# Designing a minibinder for a putative Se/S carrier protein

A protein surface that mixes exposed nonpolar groups with charged ones poses a double problem: a binder must cover the first while giving the second either partners or access to water. The target here, the putative Se/S carrier protein-like domain-containing protein of a Bacillota bacterium, presented such a surface, with leucines and prolines lying among acidic and basic side chains.

Target sequence: MYILMTFDSTHYALAAETILLEAKLSPDIQPTPRELSASCGLAIAIPLAEREQAKQLLQQNSISYRAIYRVSWADESRRERSYEEE

Starting minibinder, 91 residues: DPEEEGYVRVWARMRRKYRPKMPRRIEAFREALARGEDPEDLDEADIELLERIAEMSEEEFRELLREAFRSGDSRVPRVFLALLRAIMESQ

The predicted pose of the binder on its target:
Amino acid sequence: MYILMTFDSTHYALAAETILLEAKLSPDIQPTPRELSASCGLAIAIPLAEREQAKQLLQQNSISYRAIYRVSWADESRRERSYEEE
Amino acid sequence: DPEEEGYVRVWARMRRKYRPKMPRRIEAFREALARGEDPEDLDEADIELLERIAEMSEEEFRELLREAFRSGDSRVPRVFLALLRAIMESQ
Repeated sequence: MYILMTFDSTHYALAAETILLEAKLSPDIQPTPRELSASCGLAIAIPLAEREQAKQLLQQNSISYRAIYRVSWADESRRERSYEEE
Repeated sequence: DPEEEGYVRVWARMRRKYRPKMPRRIEAFREALARGEDPEDLDEADIELLERIAEMSEEEFRELLREAFRSGDSRVPRVFLALLRAIMESQ
């Protein structure tokens, strides 16, 4: 299970990744899944344990994100992801 | 230029991450185009660019990214993201 942050522009996504890396967190920038409503094609995956610190860092640096999802596997017999918006 | 360095670093890292899976997916795009399909809305020139991106050295790719950033050319990010999404969807 992990957190996926979506953005309204590539600029926001790249700025967010930079701030999170500088804070020694573990962001993983990746293509936004087609299932999610986002105007930007880049998203950031973050370990669940880092969720609160990541949100605080982006707020402190005035970095806007569109939405945050929890991502898990849909069920045991399938390799599909489930996205729950927070 | 910090913005250019950030741009180049991120895309180069994504290429390193997905590079092992790129050739097979690009071949699938080429096969679909040969059947008269338009995979991910990519044309022949887009697939040729992807083939070059998959084969070039990291130094060559970084220079390609610098040129794209400086010129405001969004084609490289566009075709590369389409490839990466297709790789993710096939996993």

Every structure and every effect on binding described here was computed rather than measured. Each variant was made from the running best and compared with it. Target residues are identified as such, and all others belong to the binder.

1. K17I removed a lysine in helix 1 that formed a salt bridge with target Asp28. Predicted binding was weaker, and the starting design remained the running best. The variant could not be placed on the target with confidence, so loss of the charge pair was only a likely explanation.

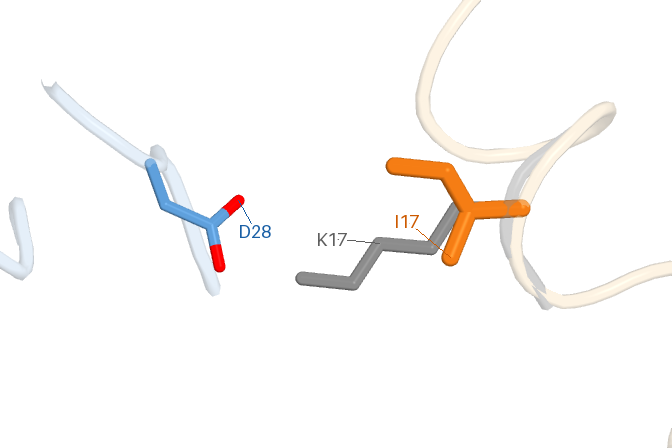
K17I laid onto the earlier design's pose, with the old side chain gray, the new one orange and target Asp28 blue. Each close-up shows one of several predicted models, with close polar atoms joined by dashes; a bond that most other predictions lack is treated as absent in the text.

2. G6K and Y7E changed two helix 1 residues that had no consistent contact with the target. Together they gave stronger predicted binding and were carried forward. Lys6 and Glu7 both lay against target Leu14, and Lys6 hydrogen-bonded to target Thr18. Their methylene groups probably covered the leucine while leaving the charged tips in polar surroundings, although neither replacement could be credited alone.

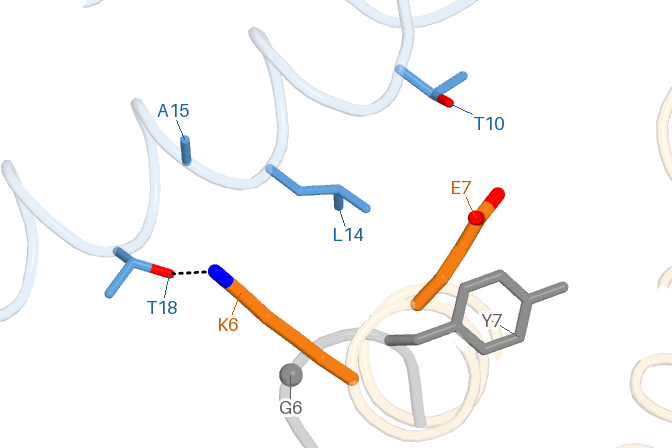
G6K and Y7E with target Thr10, Leu14, Ala15 and Thr18.

3. R85W was combined with Q91D. Arg85, in helix 4, rested against target Pro31, Pro33 and Arg34, close to the last one's positive charge, while the terminal Gln91 grazed target Trp73 and Arg81. The pair was expected to hurt binding and was dropped. Trp85 kept target Pro33 and Arg34 but lost target Pro31, which may have outweighed a new backbone hydrogen bond between Asp91 and target Arg79.

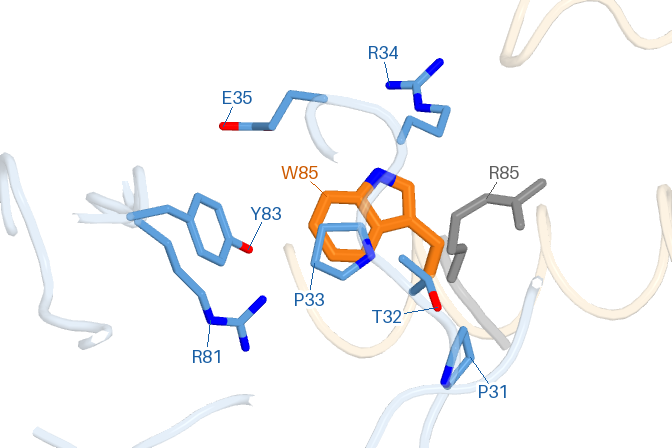
R85W beside target residues Pro31 to Glu35, Arg81 and Tyr83.

4. R85A cut the same arginine, which spanned target Pro31, Pro33 and Arg34, back to a methyl group. Predicted binding weakened, so Arg85 stayed. Alanine only brushed target Pro31 and Thr32, and Tyr18 took over from Leu81 against that proline. The arginine's packing was apparently worth more than any relief from charge repulsion.

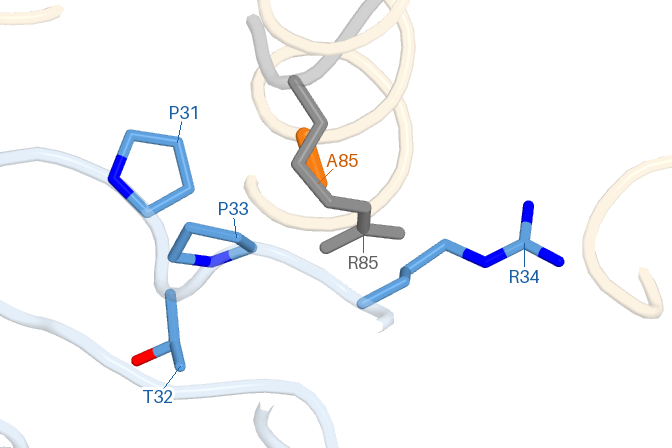
R85A with target Pro31, Thr32, Pro33 and Arg34.

5. M14I and M88Q replaced two methionines. Met14 touched target Ile29 and Leu42, while Met88 covered target Gln30 and Pro31 and made a backbone hydrogen bond to target Arg81. The variant was set aside with weaker predicted binding. Gln88 hydrogen-bonded to target Gln30 but lacked methionine's packing, Ile14 reached only target Ile29, and Lys6 lost its contacts. Reduced nonpolar coverage was a plausible cause.

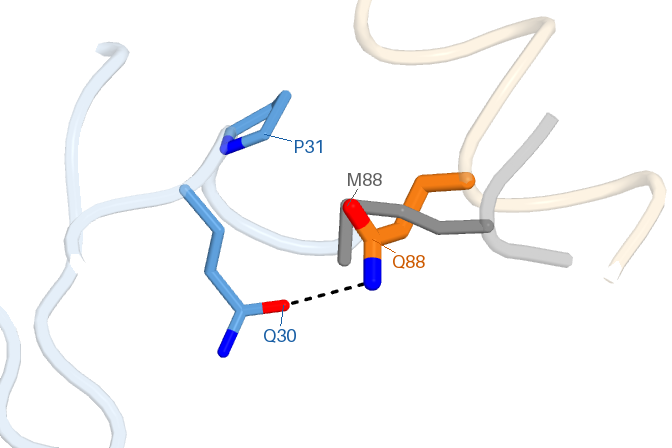
M88Q next to target Gln30 and Pro31.

6. R85V and M88S shortened two helix 4 side chains that between them covered target Gln30, Pro31, Pro33 and Arg34. These replacements were expected to hurt, and neither was kept. Val85 no longer reached target Pro33, Ser88 hardly met the target, and Lys6 lost its hydrogen bond. The shorter residues probably left this stretch poorly covered.

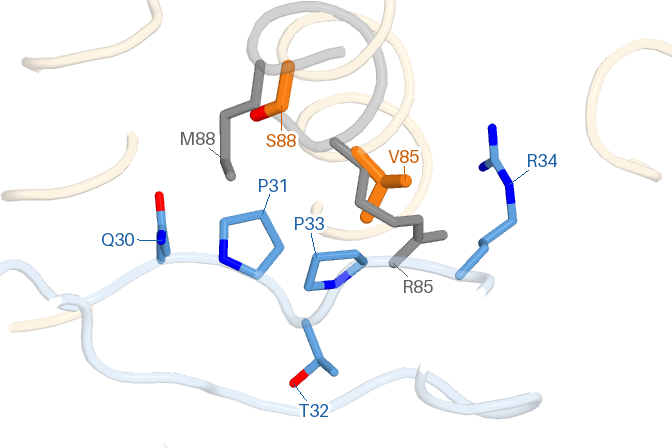
R85V and M88S along target residues Gln30 to Arg34.

7. R13Y and L84I altered an arginine paired with target Glu17 and a leucine resting on target Pro31. Predicted binding was weaker, leaving the running best unchanged. Ile84 still met the proline, while Tyr13 lay against target Ile29, which Met14 ceased to touch. The missing salt bridge was the likelier cause, though the two effects were not separated.

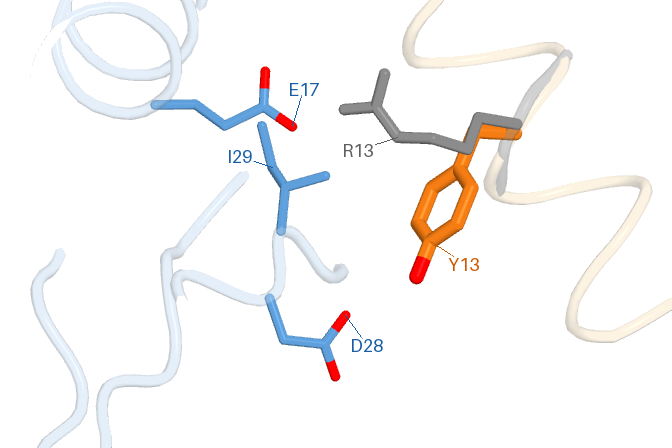
R13Y with target Glu17, Asp28 and Ile29.

8. L84A and M88H changed two residues in contact with target Pro31, of which Met88 also met target Gln30 and Arg81. With stronger predicted binding, this variant became the running best. His88 preserved methionine's contacts and added a hydrogen bond to target Gln30, while Ala84 scarcely reached the proline. Met14 replaced Leu81 against that proline, and new hydrogen bonds joined Glu3 to target His11 and Lys6 to the backbone of target Leu14. Histidine's ability both to pack and to hydrogen-bond may have helped, as may the room left by alanine.

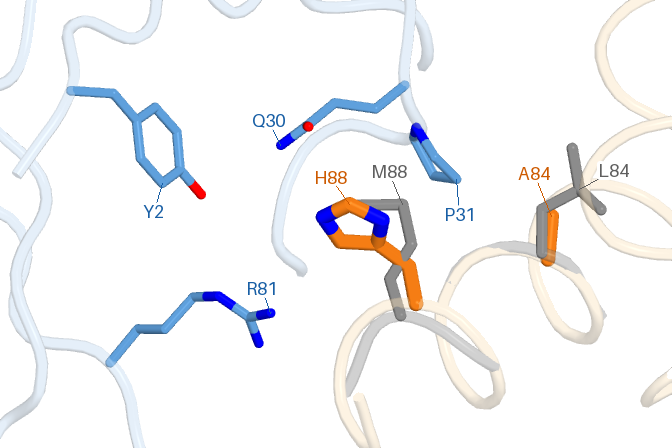
M88H and L84A with target Tyr2, Gln30, Pro31 and Arg81.

9. E40D shortened a loop glutamate that formed a salt bridge with target Arg34. Predicted binding was essentially unchanged, and Glu40 was retained. Aspartate made the same bridge, suggesting that the loop and the flexible target arginine could absorb a difference of one methylene group.

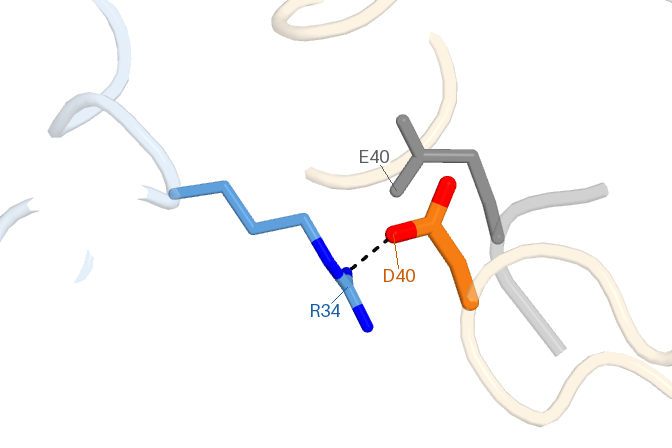
E40D beside target Arg34.

10. R85Y put a phenolic ring in place of the arginine lying across target Pro31, Pro33 and Arg34. Predicted binding was far weaker, and the replacement was discarded. Tyr85 missed target Pro33, and on helix 1 Lys6 lost its contacts with target Leu14 and Thr18. The rigid ring may have shifted the way the whole binder sat.

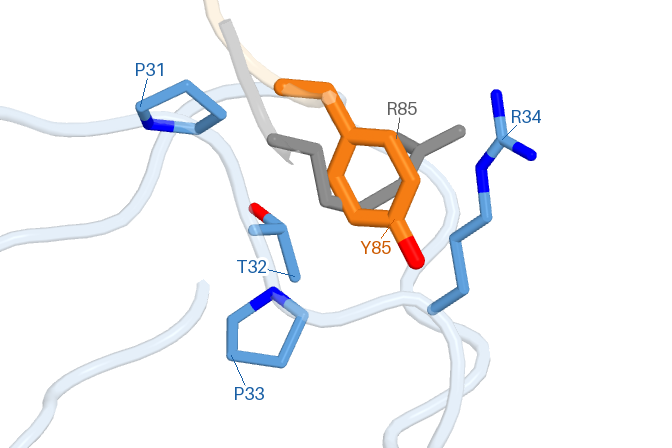
R85Y with target residues Pro31 to Arg34.

11. W11Y exchanged a helix 1 tryptophan, in glancing contact with target Leu42, for a smaller aromatic residue. The replacement was expected to help and entered the running best. Tyr11 touched that leucine just as lightly, and the only added contact was Glu3 packing against target His11. The contacts at position 11 did not explain the gain.

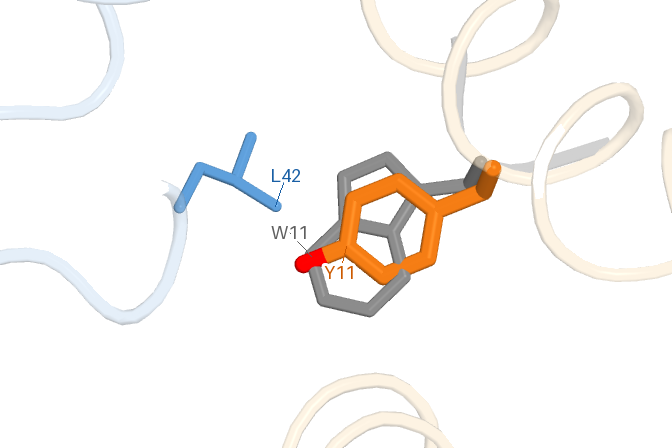
W11Y near target Leu42.

12. K6A was paired with the reversion A84L. Lys6 now engaged target Leu14, Glu17 and Thr18 through packing, a salt bridge and a hydrogen bond, respectively, while Ala84 skimmed target Pro31. Much weaker predicted binding ruled the variant out. Ala6 kept only a faint touch on target Leu14, and Leu84 regained the proline as Met14 and Tyr18 lost it. The missing lysine, crowding around the proline, or both could have been responsible.

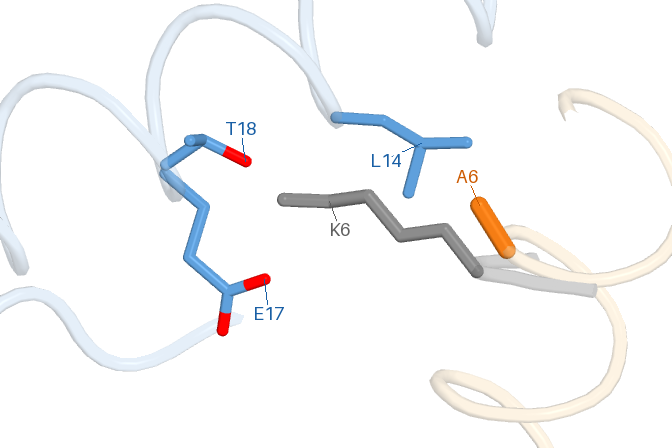
K6A with target Leu14, Glu17 and Thr18.

13. R85L placed a branched hydrocarbon where arginine met target Pro31, Pro33 and Arg34. This was expected to hurt binding and was not adopted. Yet Leu85 kept those partners, added target Thr32 and removed the like-charge pairing, although Glu3 stopped packing against target His11. The local contacts did not account for the preference for arginine.

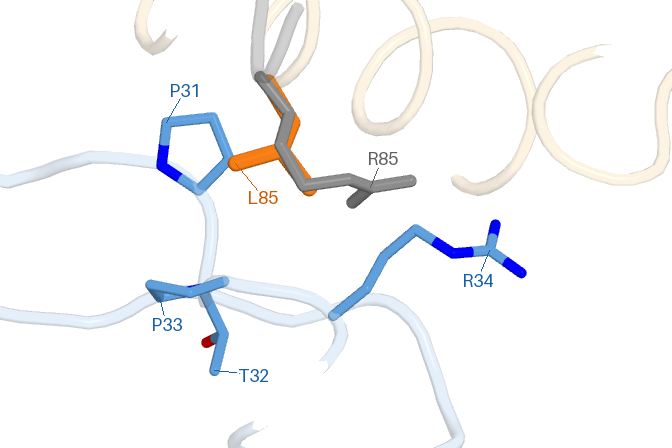
R85L against target Pro31, Thr32, Pro33 and Arg34.

14. E3G and Q91L changed opposite ends of the binder. Glu3 lay against target His11 and hydrogen-bonded to it, and Gln91 made a backbone hydrogen bond to target Arg81. Predicted binding came out weaker, so both original residues stayed. Gly3 and Leu91 made only marginal contacts. Losing either hydrogen bond could have mattered, and glycine may also have loosened the start of helix 1.

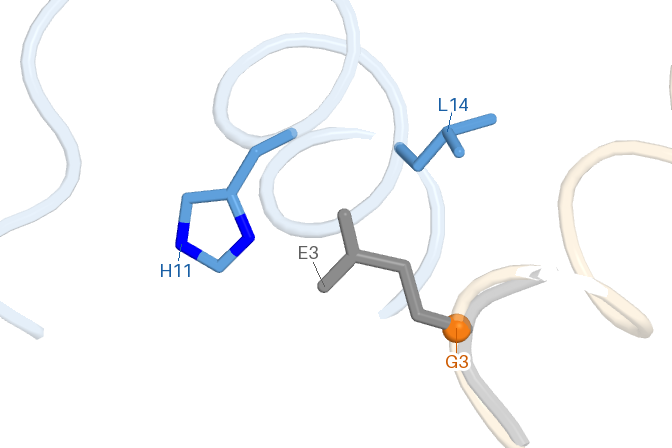
E3G with target His11 and Leu14.

15. R13K and A84W replaced the arginine bridged to target Glu17 and the alanine just within reach of target Pro31. The combination was expected to hurt greatly and was rejected. Lys13 found no stable partner despite its positive charge. Trp84 spread over target Ile29, Gln30, Pro31 and Leu42, but Glu3, Val10 and Met14 each lost packing. Lysine may have been too short, and the bulky indole may have displaced helix 1.

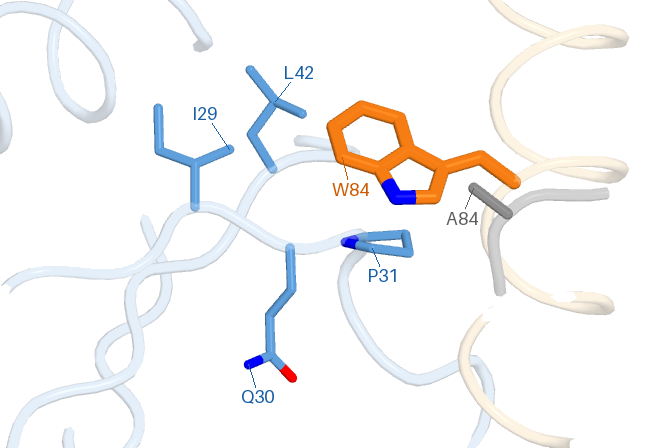
A84W among target Ile29, Gln30, Pro31 and Leu42.

16. V10W and H88Q altered a valine seated on target Leu14 and Ile29 and the histidine that packed and hydrogen-bonded with target Gln30. Predicted binding was far weaker, and the running best stood. Trp10 additionally reached target Leu42, while Gln88 kept the packing without the hydrogen bond. Altered contacts at Glu3, Leu81 and Glu89 suggested that the large ring had repositioned the binder, but the lost bond could also have contributed.

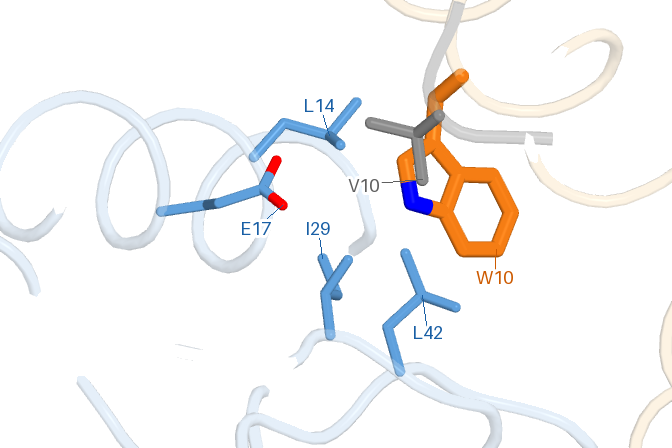
V10W with target Leu14, Glu17, Ile29 and Leu42.

17. Y18Q substituted an amide for the helix 1 ring resting on target Pro31. Predicted binding weakened sharply, and Tyr18 was kept. No reliable model of the complex emerged. Aromatic rings often stack well against proline, so loss of that pairing was a reasonable but uncertain explanation.

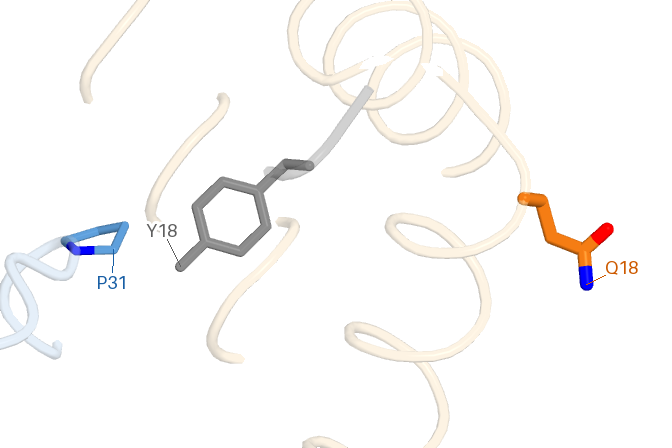
Y18Q laid onto the earlier design's pose, beside target Pro31.

18. L81Y enlarged a helix 4 leucine that sat against target Gly41. The replacement was expected to hurt considerably and was not carried forward. Tyr81 touched both target Gly41 and Leu42, so no lost contact explained the result. Glycine allows a close approach, and the space may have been too tight for a longer ring with a polar tip.

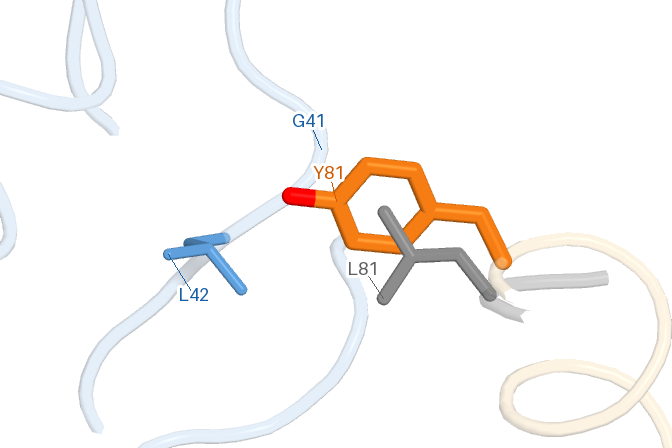
L81Y with target Gly41 and Leu42.

19. E7S and E89H replaced two glutamates. Glu7 lay against target Thr10 and Leu14, whereas Glu89 only grazed target Pro33, Arg34 and Arg81. Predicted binding was weaker, and neither replacement was retained. His89 met target Pro33 and hydrogen-bonded to target Arg81, but Ser7 hardly reached the glutamate's former partners. The loss on helix 1 probably outweighed the new contacts on helix 4.

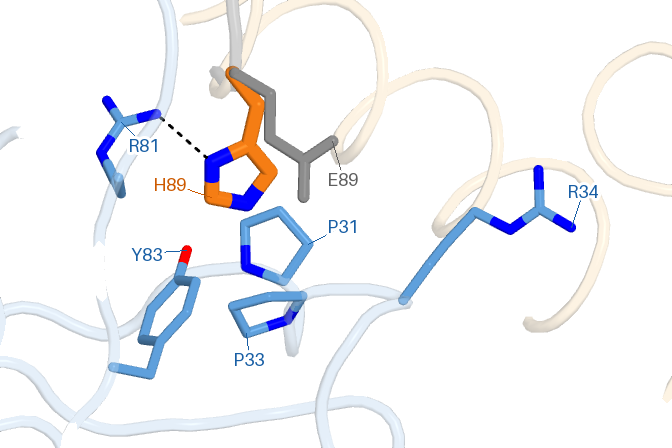
E89H with target Pro31, Pro33, Arg34, Arg81 and Tyr83.

The best design overall was variant 11, which carried G6K, Y7E, W11Y, L84A and M88H. Its predicted binding was far stronger than that of the starting design, and its interface was modelled with confidence.

Final sequence: DPEEEKEVRVYARMRRKYRPKMPRRIEAFREALARGEDPEDLDEADIELLERIAEMSEEEFRELLREAFRSGDSRVPRVFLALARAIHESQ

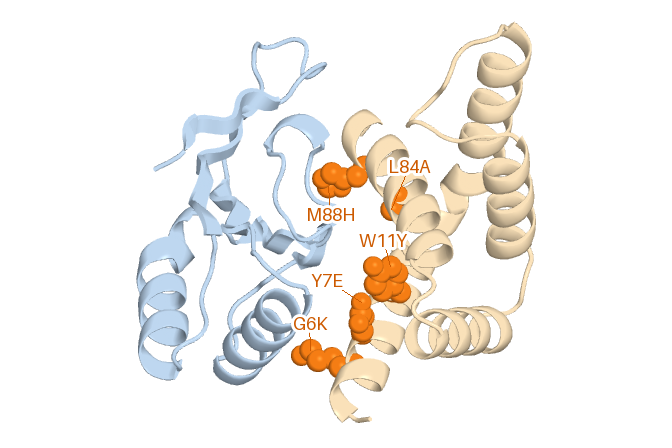
The whole final complex, with the target pale blue, the binder pale orange and the side chains that differ from the start as orange spheres.

On helix 1, the predictions favored long charged side chains that could also pack: Glu3 at target His11, Lys6 at target Leu14, Glu17 and Thr18, and Glu7 at target Thr10 and Leu14. Arg13 and Lys17 supplied positive partners for target Glu17 and Asp28. A compact Val10, a flexible Met14 and an aromatic Tyr18 covered the nonpolar patch of target Leu14, Ile29, Pro31 and Leu42. Tyrosine was preferred to tryptophan at position 11, for no evident reason.

On helix 4, the predictions favored Leu81 against target Gly41, a small residue at 84, Arg85 along target Pro31, Pro33 and Arg34, and His88 hydrogen-bonded to target Gln30. Either acidic residue at loop position 40 suited target Arg34. The preferences at binder positions 3, 6, 7, 10, 13, 14, 84 and 88 rested on paired replacements and were therefore less certain.

The predictions argued against breaking the helix 1 salt bridges, trimming the long side chains that reached the target, removing the ring at 18, or introducing large aromatic residues at 10, 81, 84 or 85. Neither added contacts nor removal of an apparent charge repulsion was enough to ensure stronger predicted binding.